The site on T cell receptor alpha variable 14/delta variable 4 posed a mixed chemical problem. Aromatic side chains on its strands lay beside polar loops bearing both acidic and basic residues, so a binder had to cover nonpolar surface while also satisfying charges and exposed backbone. The binder was an antibody Fv, varied through a series of trials. All structures and outcomes described here were predicted by computation, and none was measured in an experiment.

Target sequence: MSLSSLLKVVTASLWLGPGIAQKITQTQPGMFVQEKEAVTLDCTYDTSDPSYGLFWYKQPSSGEMIFLIYQGSYDQQNATEGRYSLNFQKARKSANLVISASQLGDSAMYFCAMRE

Starting design: VH: QVQLVQSGGEVKKPGASVKVSCKASGYTHREQIFSWVRQAPGQGLEWMGWILSLIDFANYEQKFQGRVTMTTDTSTGTAYMELRSLTSDDTAVYYCARGRKQEGGSKFGSGLDVWGQGTTVTVSS VL: DIQLTQSPDSLAVSLGERATINCKSSQSNFNYATKRSSLAWYQQKPGQPPKLLIYWASTRQSGVPDRFSGSGSGTDFTLTISSLQAEDVAVYYCQQSYGGKLTFGGGTKVDIK

Co-folded model of the target and the binder:
């Protein structure tokens, strides 16, 4: 019963820039989360460009990449859409995803990505 | 304030492509989100996708993946939507629309407050 | 995928009477950070682009007459025209956003009885 109430969240680094090995770090290999609890997925990045965007996607077991949320580097407020929000800390170069009121359907691999 | 002016109507044959432009004028934020919405004769509104102007990143409705390309030219304030491999089912009025500037961190929850006049695309053999 | 179902498909209302349009979402569009629902209402007259009336379910767009009001939360939403005027004859659409995807309802045609 407790396993049916858990969701599995797996994170992976996603590189979107040409010619650069990696500018995104996601350190959480995977976790199990109890339904209805919030979950935070970490993302740090590296860039010298003042203009950029941070993206979160999910890939459920069905394989498609699903856009979740976007944060622009000049946005004055943390991005929020539905149950998703970002804890965007520009000075620390982190853009952590918070999923409120988690559901079994949130089980997926989650990708943080950056575009310059 | 902000106005969106679209390119003129077009008549196309099946299999062709169409590229519709949408020029924004007046005050704009550094980052703009343009949505493209179409309406077939006598039908409702159908969202096709949006594009972020500053980083030229687009998100498409699944139905149009592979057939649509959205771009922007920030130097002219113009958004473009290209739809390829046209069929008679693509006959519609195509609108560009802008979302409100974000409120409380949400970019998509405050609706589309500025609309272009529409571009009629007719696909007939 | 999220679906928006509007009802009725059409309605006829006498001048000065109340018109009520319902919109039901297959999934909640509630924003947990802002505590508001991502739901908008549009008016469209023949040959014209849509016009934004209501956003965040109940916030009236600037320049929209007070007779237009929106209500509801979660999955069930209502647009009310408290005293129908001749210029209110149009098709009305609800629209929501979820996960960066916009979805429109099928529309409700409002006519004078």
């Amino acid at each position: 019963m407790s396993l049916s109430s858990l969701l599995k969240v797996v994170t992976a680094s996603l590189w979107l820039g040409p010619g650069i090995a990696q500018k995104i770090t996601q350190t959480q290999p995977g976790m199990f989360v109890q339904e209805k609890e919030a979950v935070t997925l970490d993302c740090t990045y590296d860039t010298s460009d003042p203009s950029y965007g941070l993206f979160w996607y999910k890939q459920p077991s069905s394989g498609e990449m699903i856009f979740l949320i976007y944060q622009g580097s000049y946005d004055q407020q943390n991005a929020t859409e539905g149950r998703y929000s970002l804890n965007f800390q520009k000075a620390r170069k982190s853009a952590n995803l918070v999923i409120s009121a988690s559901q079994l359907g949130d089980s997926a691999m989650y990708f943080c990505a950056m575009r310059e | 304030q902000v106005q969106l002016v679209q390119s003129g109507g077009e008549v196309k044959k099946p299999g062709a492509s169409v590229k519709v432009s949408c020029k924004a004028s007046g005050y704009t934020h550094r980052e703009q989100i343009f949505s493209w919405v179409r309406q077939a004769p006598g039908q409702g509104l159908e969202w096709m996708g949006w594009i972020l102007s500053l980083i030229d990143f687009a998100n498409y409705e699944q139905k149009f993946q592979g057939r649509v390309t959205m771009t922007t030219d920030t130097s002219t304030g113009t958004a473009y939507m290209e739809l390829r491999s046209l069929t008679s089912d693509d006959t519609a009025v195509y609108y560009c629309a802008r979302g409100r500037k974000q409120e409380g961190g949400s970019k998509f929850g405050s609706g589309l407050d500025v609309w272009g006049q529409g571009t009629t695309v007719t696909v007939s053999s | 995928d999220i679906q928006l179902t509007q009802s009725p498909d059409s309605l006829a209302v006498s001048l000065g009477e109340r018109a009520t349009i319902n919109c039901k979402s297959s999934q909640s569009n509630f924003n947990y950070a802002t505590k508001r629902s991502s739901l908008a209402w549009y008016q469209q007259k023949p040959g014209q682009p849509p016009k934004l009336l209501i956003y965040w379910a109940s916030t009236r767009q600037s320049g929209v007459p007070d007779r237009f009001s929106g209500s509801g939360s979660g999955t069930d939403f209502t647009l009310t025209i408290s005293s129908l005027q001749a210029e209110d004859v149009a098709v009305y659409y609800c629209q929501q956003s979820y996960g960066g995807k916009l979805t429109f309802g099928g529309g409700t045609k409002v006519d004078i009885k």

Residues are numbered sequentially along each chain, not by an antibody numbering scheme. Binder residues are marked VH or VL, and unmarked residues belong to the target. In the starting model, CDR-H1 met Tyr70 and Tyr74, while CDR-H2 covered Phe55, Phe67, Tyr70 and Arg115. CDR-H3 ran along the loop from Asp75 to Glu81, and CDR-L1 continued from Thr80 to Arg83 and across to Ser100 and Ala101.

In trial 1, VH R30Q+G104P scored below the starting design. VH Arg30 in CDR-H1 had rested against Tyr74, whereas glutamine found no lasting partner. In CDR-H3, the backbone of VH Gly104 had formed a hydrogen bond with Gln77, which proline only brushed. Proline lacks an amide hydrogen and restricts the backbone, so it may have suited this loop poorly, although either mutation could have caused the decline.

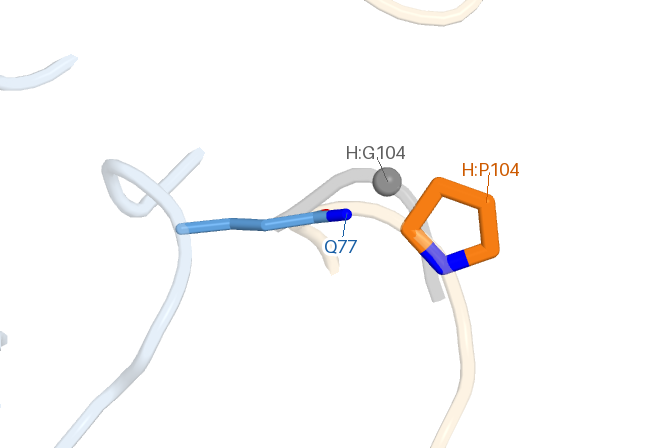
VH G104P beside target Gln77, with the old side chain in gray, the new one in orange and target residues in blue. Dashes in these pictures mark polar contacts in a single prediction; a bond that most other predictions lack is treated as absent in the text.

Trial 2 combined VH F57V+G105M with VL Y32V and was predicted to impair binding. Valine at VH 57 in CDR-H2 touched Tyr57 and Phe67, giving up the phenylalanine's contacts with Phe55 and Arg115. VH Met105 lay against Gln77 and Thr80 and kept the backbone hydrogen bond to Thr80, but not the one to Gln77. In CDR-L1, VL Tyr32 had made a main-chain hydrogen bond with Gly82 and covered Arg83, Ser100 and Ala101; valine retained none of this. Removing the two aromatic rings plausibly cost more than the new contacts returned.

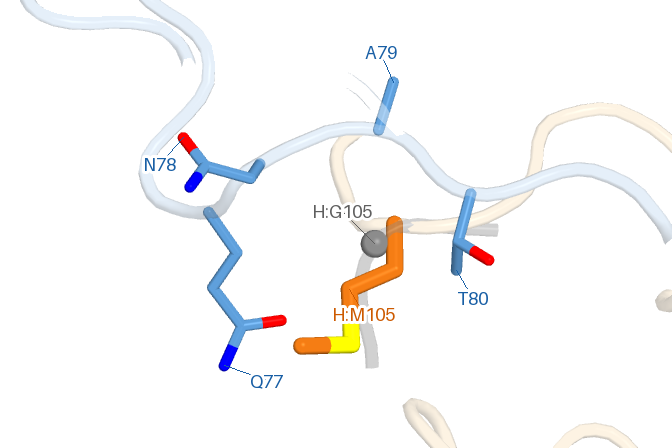
VH G105M with target Gln77, Asn78, Ala79 and Thr80.

For VL F30L+Y32F, in trial 3, predicted binding was essentially unchanged. VL 30 remained at the margin of the interface near Gly82. VL Phe32 reproduced the tyrosine's contacts, including the backbone hydrogen bond, which suggested that the hydroxyl was dispensable. The starting sequence remained the best design so far.

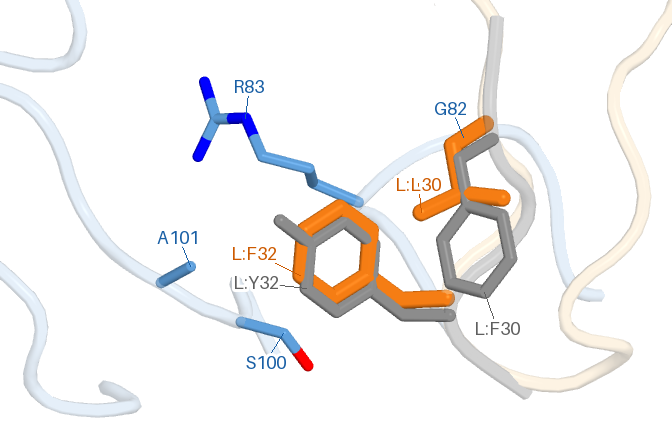
VL F30L+Y32F with target Gly82, Arg83, Ser100 and Ala101.

The predicted effect of VH E31W+D56Y in trial 4 was negative. VH Glu31 in CDR-H1 had lain against Tyr70 and formed a hydrogen bond with it, despite the nearby like charge of Asp75. Tryptophan removed that charge but only skimmed Ser51, Tyr52, Tyr70 and Ser73. VH Tyr56 kept the backbone hydrogen bond to Arg115, although neighboring VH Phe57 moved from Arg115 toward Tyr57. Any relief of repulsion apparently failed to offset the lost contacts.

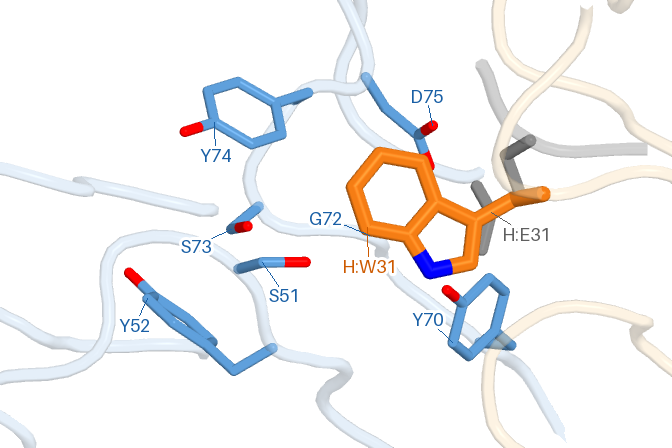
VH E31W with target Ser51, Tyr52, Tyr70 and Gly72 through Asp75.

Trial 5, VH F57W+VL Y32Q, gave a poorer predicted binder. The larger ring at VH 57 preserved the contacts with Phe55 and Arg115 and also reached Tyr57. VL Gln32, however, only grazed Gly82 and Ser100, and VL Asn31 lost its hydrogen bond to the Thr80 backbone. The contacts pointed to CDR-L1 as the likelier source of the loss, but the tryptophan was not tried alone.

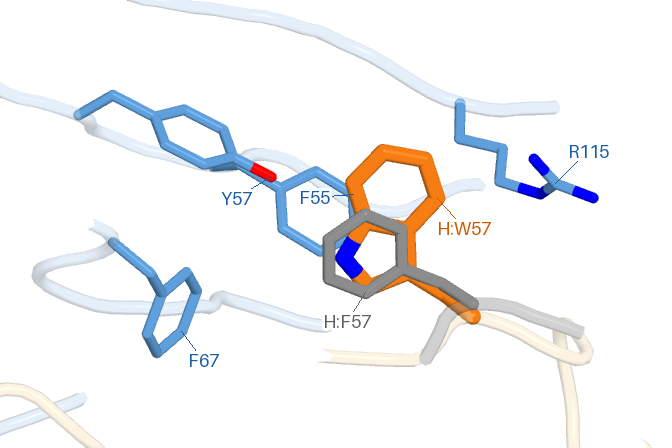
VH F57W with target Phe55, Tyr57, Phe67 and Arg115.

In trial 6, VH S106T+VL Y32S was predicted to weaken binding. VH Ser106 in CDR-H3 had formed a hydrogen bond with Glu81. Threonine did not, perhaps because its extra methyl group altered the placement of the hydroxyl. VL Ser32 made no persistent contact, and VL Asn31 again lost the Thr80 backbone. Valine, glutamine and serine had thus each failed to preserve the contacts that an aromatic ring made at VL 32.

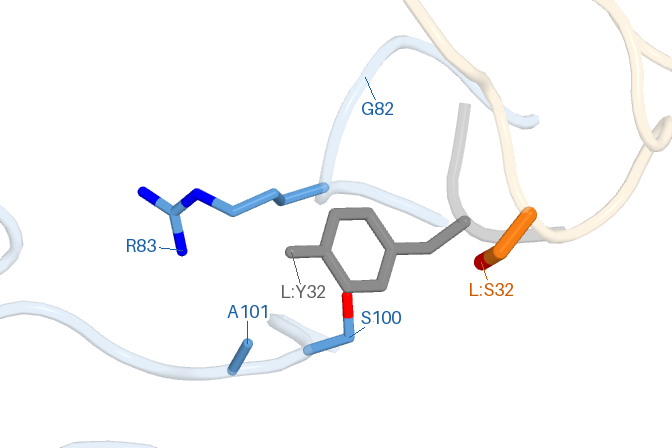
VL Y32S with target Gly82, Arg83, Ser100 and Ala101.

Trial 7 introduced VH I55G+E103D, which was predicted to improve binding. Glycine in CDR-H2 surrendered the isoleucine's nonpolar contacts with Phe55, Tyr70 and Arg115 but kept the backbone hydrogen bond to Arg115. VH 103 in CDR-H3 was only marginally in contact with Gln77 before and after. Elsewhere, VH Lys107 gained a hydrogen bond to the Tyr70 backbone and VH Phe57 reached Tyr57, while VH Asp56 lost its bond to Arg115. The loops may have settled more favorably, but the contacts did not clearly explain the gain. Both mutations were carried forward.

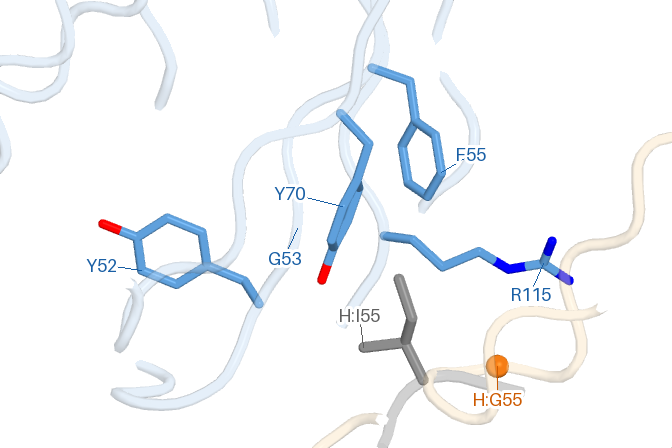
VH I55G with target Tyr52, Gly53, Phe55, Tyr70 and Arg115.

VH F108A+G109T, in trial 8, scored far below this new best design. The ring of VH Phe108 had lain against Glu81, and alanine lost contact with the target. VH Thr109 now touched Glu81, but VH Gly105 lost its backbone hydrogen bonds to Gln77 and Thr80, and VH Glu31 switched from Tyr70 to Ser73 as its hydrogen-bond partner. Such widespread changes suggested that the ring, the adjacent glycine or both helped to hold CDR-H3 in shape.

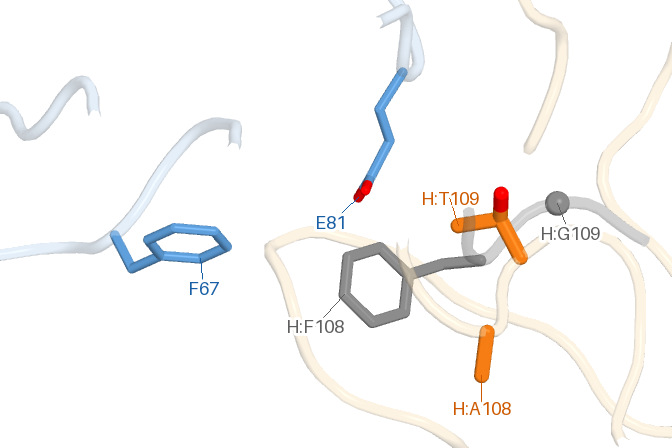
VH F108A+G109T with target Phe67 and Glu81.

Trial 9, VH G55V+VL G99D, produced a better predicted binder and became the best design so far. Valine added contacts with Tyr52, Tyr70 and Arg115 while retaining the backbone hydrogen bond. VH Leu54 now reached Tyr74 and VH Asp56 regained its bond to Arg115, although VH Phe57 drew away from Tyr57 and Phe67. In CDR-L3, VL Asp99 lay against Ile66, where glycine had only approached Phe67 and Leu68. Valine may have filled the aromatic surroundings more comfortably than the original isoleucine, but its contribution could not be separated from that of the aspartate.

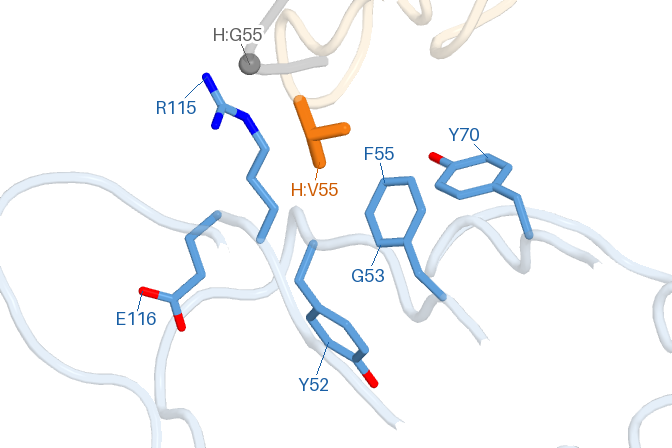
VH G55V with target Tyr52, Gly53, Phe55, Tyr70, Arg115 and Glu116.

In trial 10, the predicted effect of VH K107F+VL N31T was negative. Phenylalanine in CDR-H3 preserved the lysine's contact with Tyr70 and its backbone hydrogen bond to Glu81, but could not form the salt bridge with Asp75, which VH Lys101 took over. VL Thr31 touched Gly82 instead of making the asparagine's hydrogen bonds to the side chain and backbone of Thr80. Contacts with Tyr74 also disappeared. The substitute salt bridge was apparently not enough to make up for these losses.

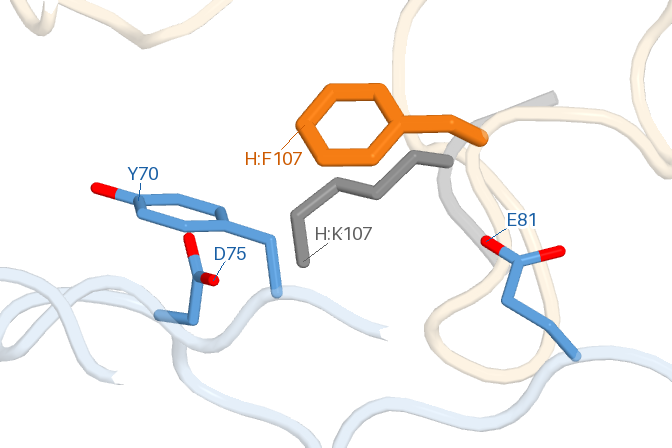
VH K107F with target Tyr70, Asp75 and Glu81.

Trial 11, VH E31D+L54H, scored about level with the best design so far and was not kept. The shorter acid at VH 31 maintained the interactions with Tyr70 and remained close to Asp75. VH His54 lost the leucine's contact with Tyr74, and VH Val55 left Tyr52. These losses may have been minor, or balanced by a new hydrogen bond from VH Arg30 to Ser51 and renewed contacts of VH Phe57 with Tyr57 and Phe67.

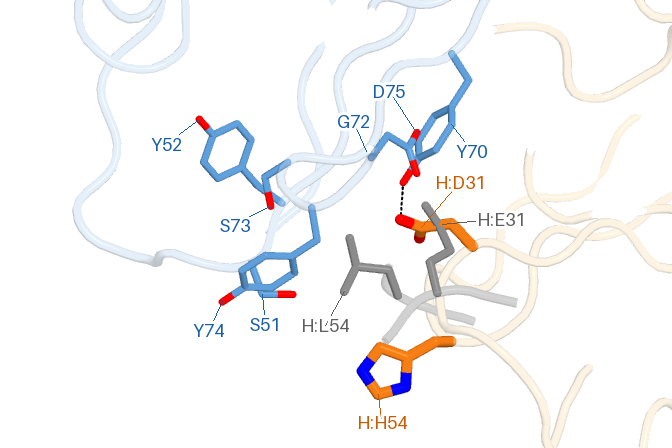
VH E31D+L54H with target Ser51, Tyr52, Tyr70 and Gly72 through Asp75.

In trial 12, VH E31D+L52I together with VL A33N was predicted to strengthen binding. VH Asp31 again behaved like the glutamate, and VH Ile52 in CDR-H2 covered Phe55 and Tyr70 as leucine had. VL Asn33 in CDR-L1 kept the alanine's contact with Thr80 and added a hydrogen bond to it. That bond was the most visible explanation, although a better fit of either VH residue could also have contributed. All three mutations were carried forward.

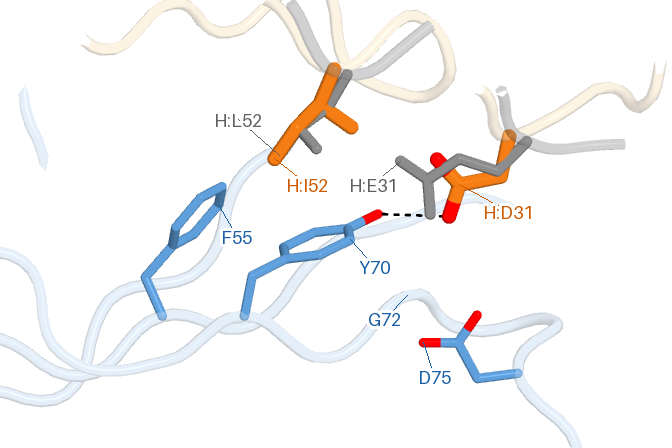
VH E31D+L52I with target Phe55, Tyr70, Gly72 and Asp75.

VH D56W+F57Y+G109K, in trial 13, gave a much poorer predicted binder. VH Trp56 lost the backbone hydrogen bond to Arg115, even though VH Tyr57 kept the phenylalanine's contacts and added a hydrogen bond to target Tyr57. VH Lys109 stayed on the fringe of Glu81 without forming a salt bridge. Hydrogen bonds from VH Lys107 to the Tyr70 backbone and from VL Asn31 to the Thr80 backbone were also lost. As in trial 8, replacing VH Gly109 may have disturbed CDR-H3, but neither trial isolated that mutation.

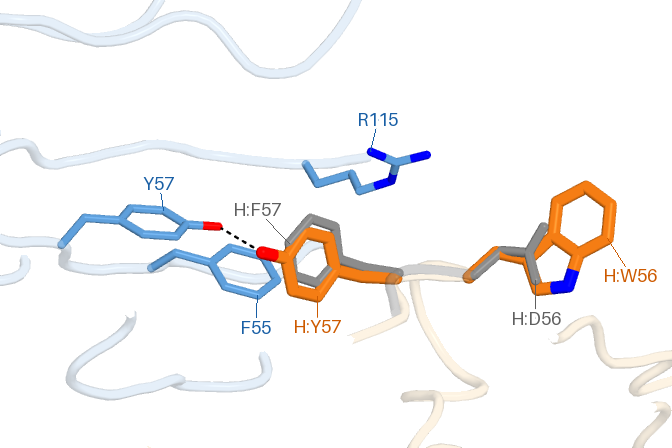
VH D56W+F57Y with target Phe55, Tyr57 and Arg115.

Trial 14 paired VH I52T+F57T with VL F30Y and was predicted to impair binding severely. Both threonines met Phe67, and VH Thr57 formed a hydrogen bond with Tyr57, but the contacts these positions had made with Phe55, Tyr70 and Arg115 were gone. The binder shifted on the target, with VH Arg30 leaving Tyr74 and VH Asp31 losing its bond to Tyr70. VL Tyr30 remained peripheral. Small polar side chains probably could not replace the hydrophobic surface that had positioned CDR-H2.

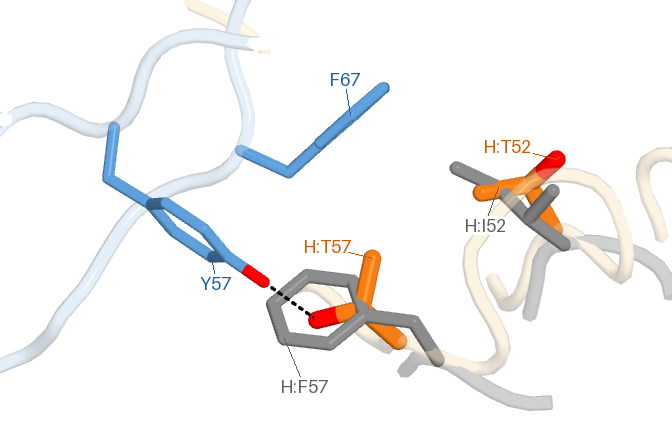
VH I52T+F57T with target Tyr57 and Phe67, the previous binder superimposed on the new binding position.

In trial 15, VH D31Y+L54F scored far below the best design so far. VH Tyr31 abandoned Tyr70 for Tyr52, lying against it and bonding to its backbone. VH Phe54 left Tyr74 and only brushed Ser51. Hydrogen bonds from VH Arg30 to Tyr74 and from VH Gln102 to Asp75 were lost, as was the contact of VH Val55 with Phe55. As with tryptophan in trial 4, a large ring at VH 31 seemed unable to take the acid's place beside Tyr70, although VH Phe54 may have shared responsibility.

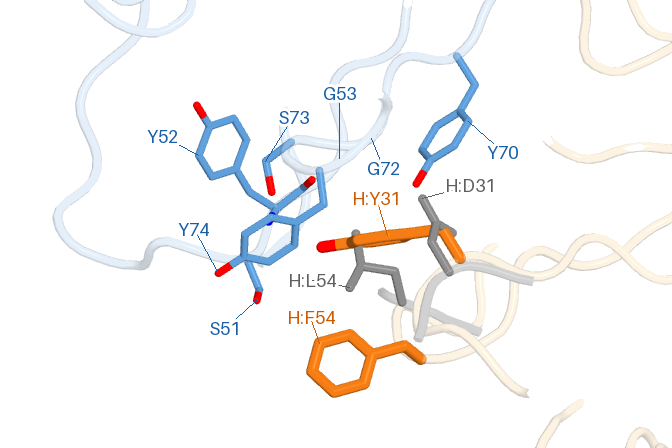
VH D31Y+L54F with target Ser51, Tyr52, Gly53, Tyr70, Gly72, Ser73 and Tyr74.

The best design overall was that of trial 12, which differed from the start by VH E31D+L52I+I55V+E103D and VL A33N+G99D. It was a far better predicted binder than the starting design, and its interface was modelled with confidence.

Final design: VH: QVQLVQSGGEVKKPGASVKVSCKASGYTHRDQIFSWVRQAPGQGLEWMGWIISLVDFANYEQKFQGRVTMTTDTSTGTAYMELRSLTSDDTAVYYCARGRKQDGGSKFGSGLDVWGQGTTVTVSS VL: DIQLTQSPDSLAVSLGERATINCKSSQSNFNYNTKRSSLAWYQQKPGQPPKLLIYWASTRQSGVPDRFSGSGSGTDFTLTISSLQAEDVAVYYCQQSYDGKLTFGGGTKVDIK

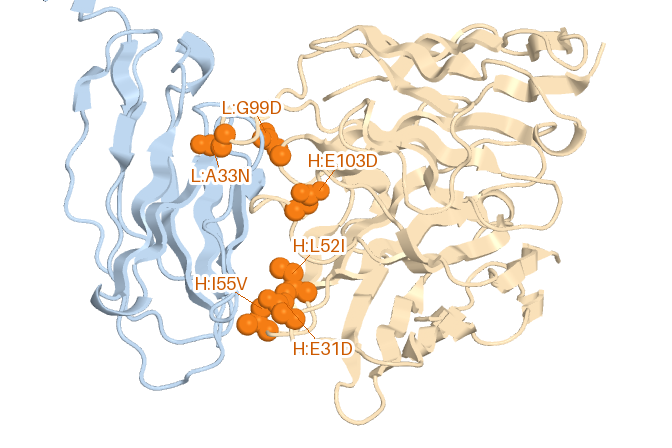
The whole final complex, with the target in pale blue, the binder in pale orange and the side chains that differ from the start as orange spheres.

Because mutations were made in groups, the preferences at single positions remained inferences. Over Phe55, Tyr70 and Arg115, the predictions favored a hydrophobic CDR-H2, with a branched aliphatic residue at VH 52, valine at VH 55, phenylalanine at VH 57 and backbone hydrogen bonding to Arg115. VH Trp50, which covered Phe67, was never varied. They favored an acid at VH 31 bonded to Tyr70, despite nearby Asp75, and arginine at VH 30 against Tyr74. Along the loop from Asp75 to Glu81, they favored keeping the CDR-H3 glycines, with VH Ser106 bonded to Glu81, VH Lys107 paired with Asp75 and VH Phe108 against Glu81. On the VL side, the preferred arrangement was asparagines at VL 31 and VL 33 bonded to Thr80, flanking an aromatic ring at VL 32 over Arg83, Ser100 and Ala101. The changes to avoid, on these predictions, were large aromatics at VH 31 or VH 56, small side chains at VH 57 or VH 108, threonine at VH 52, replacement of VH Gly109 and loss of the ring at VL 32.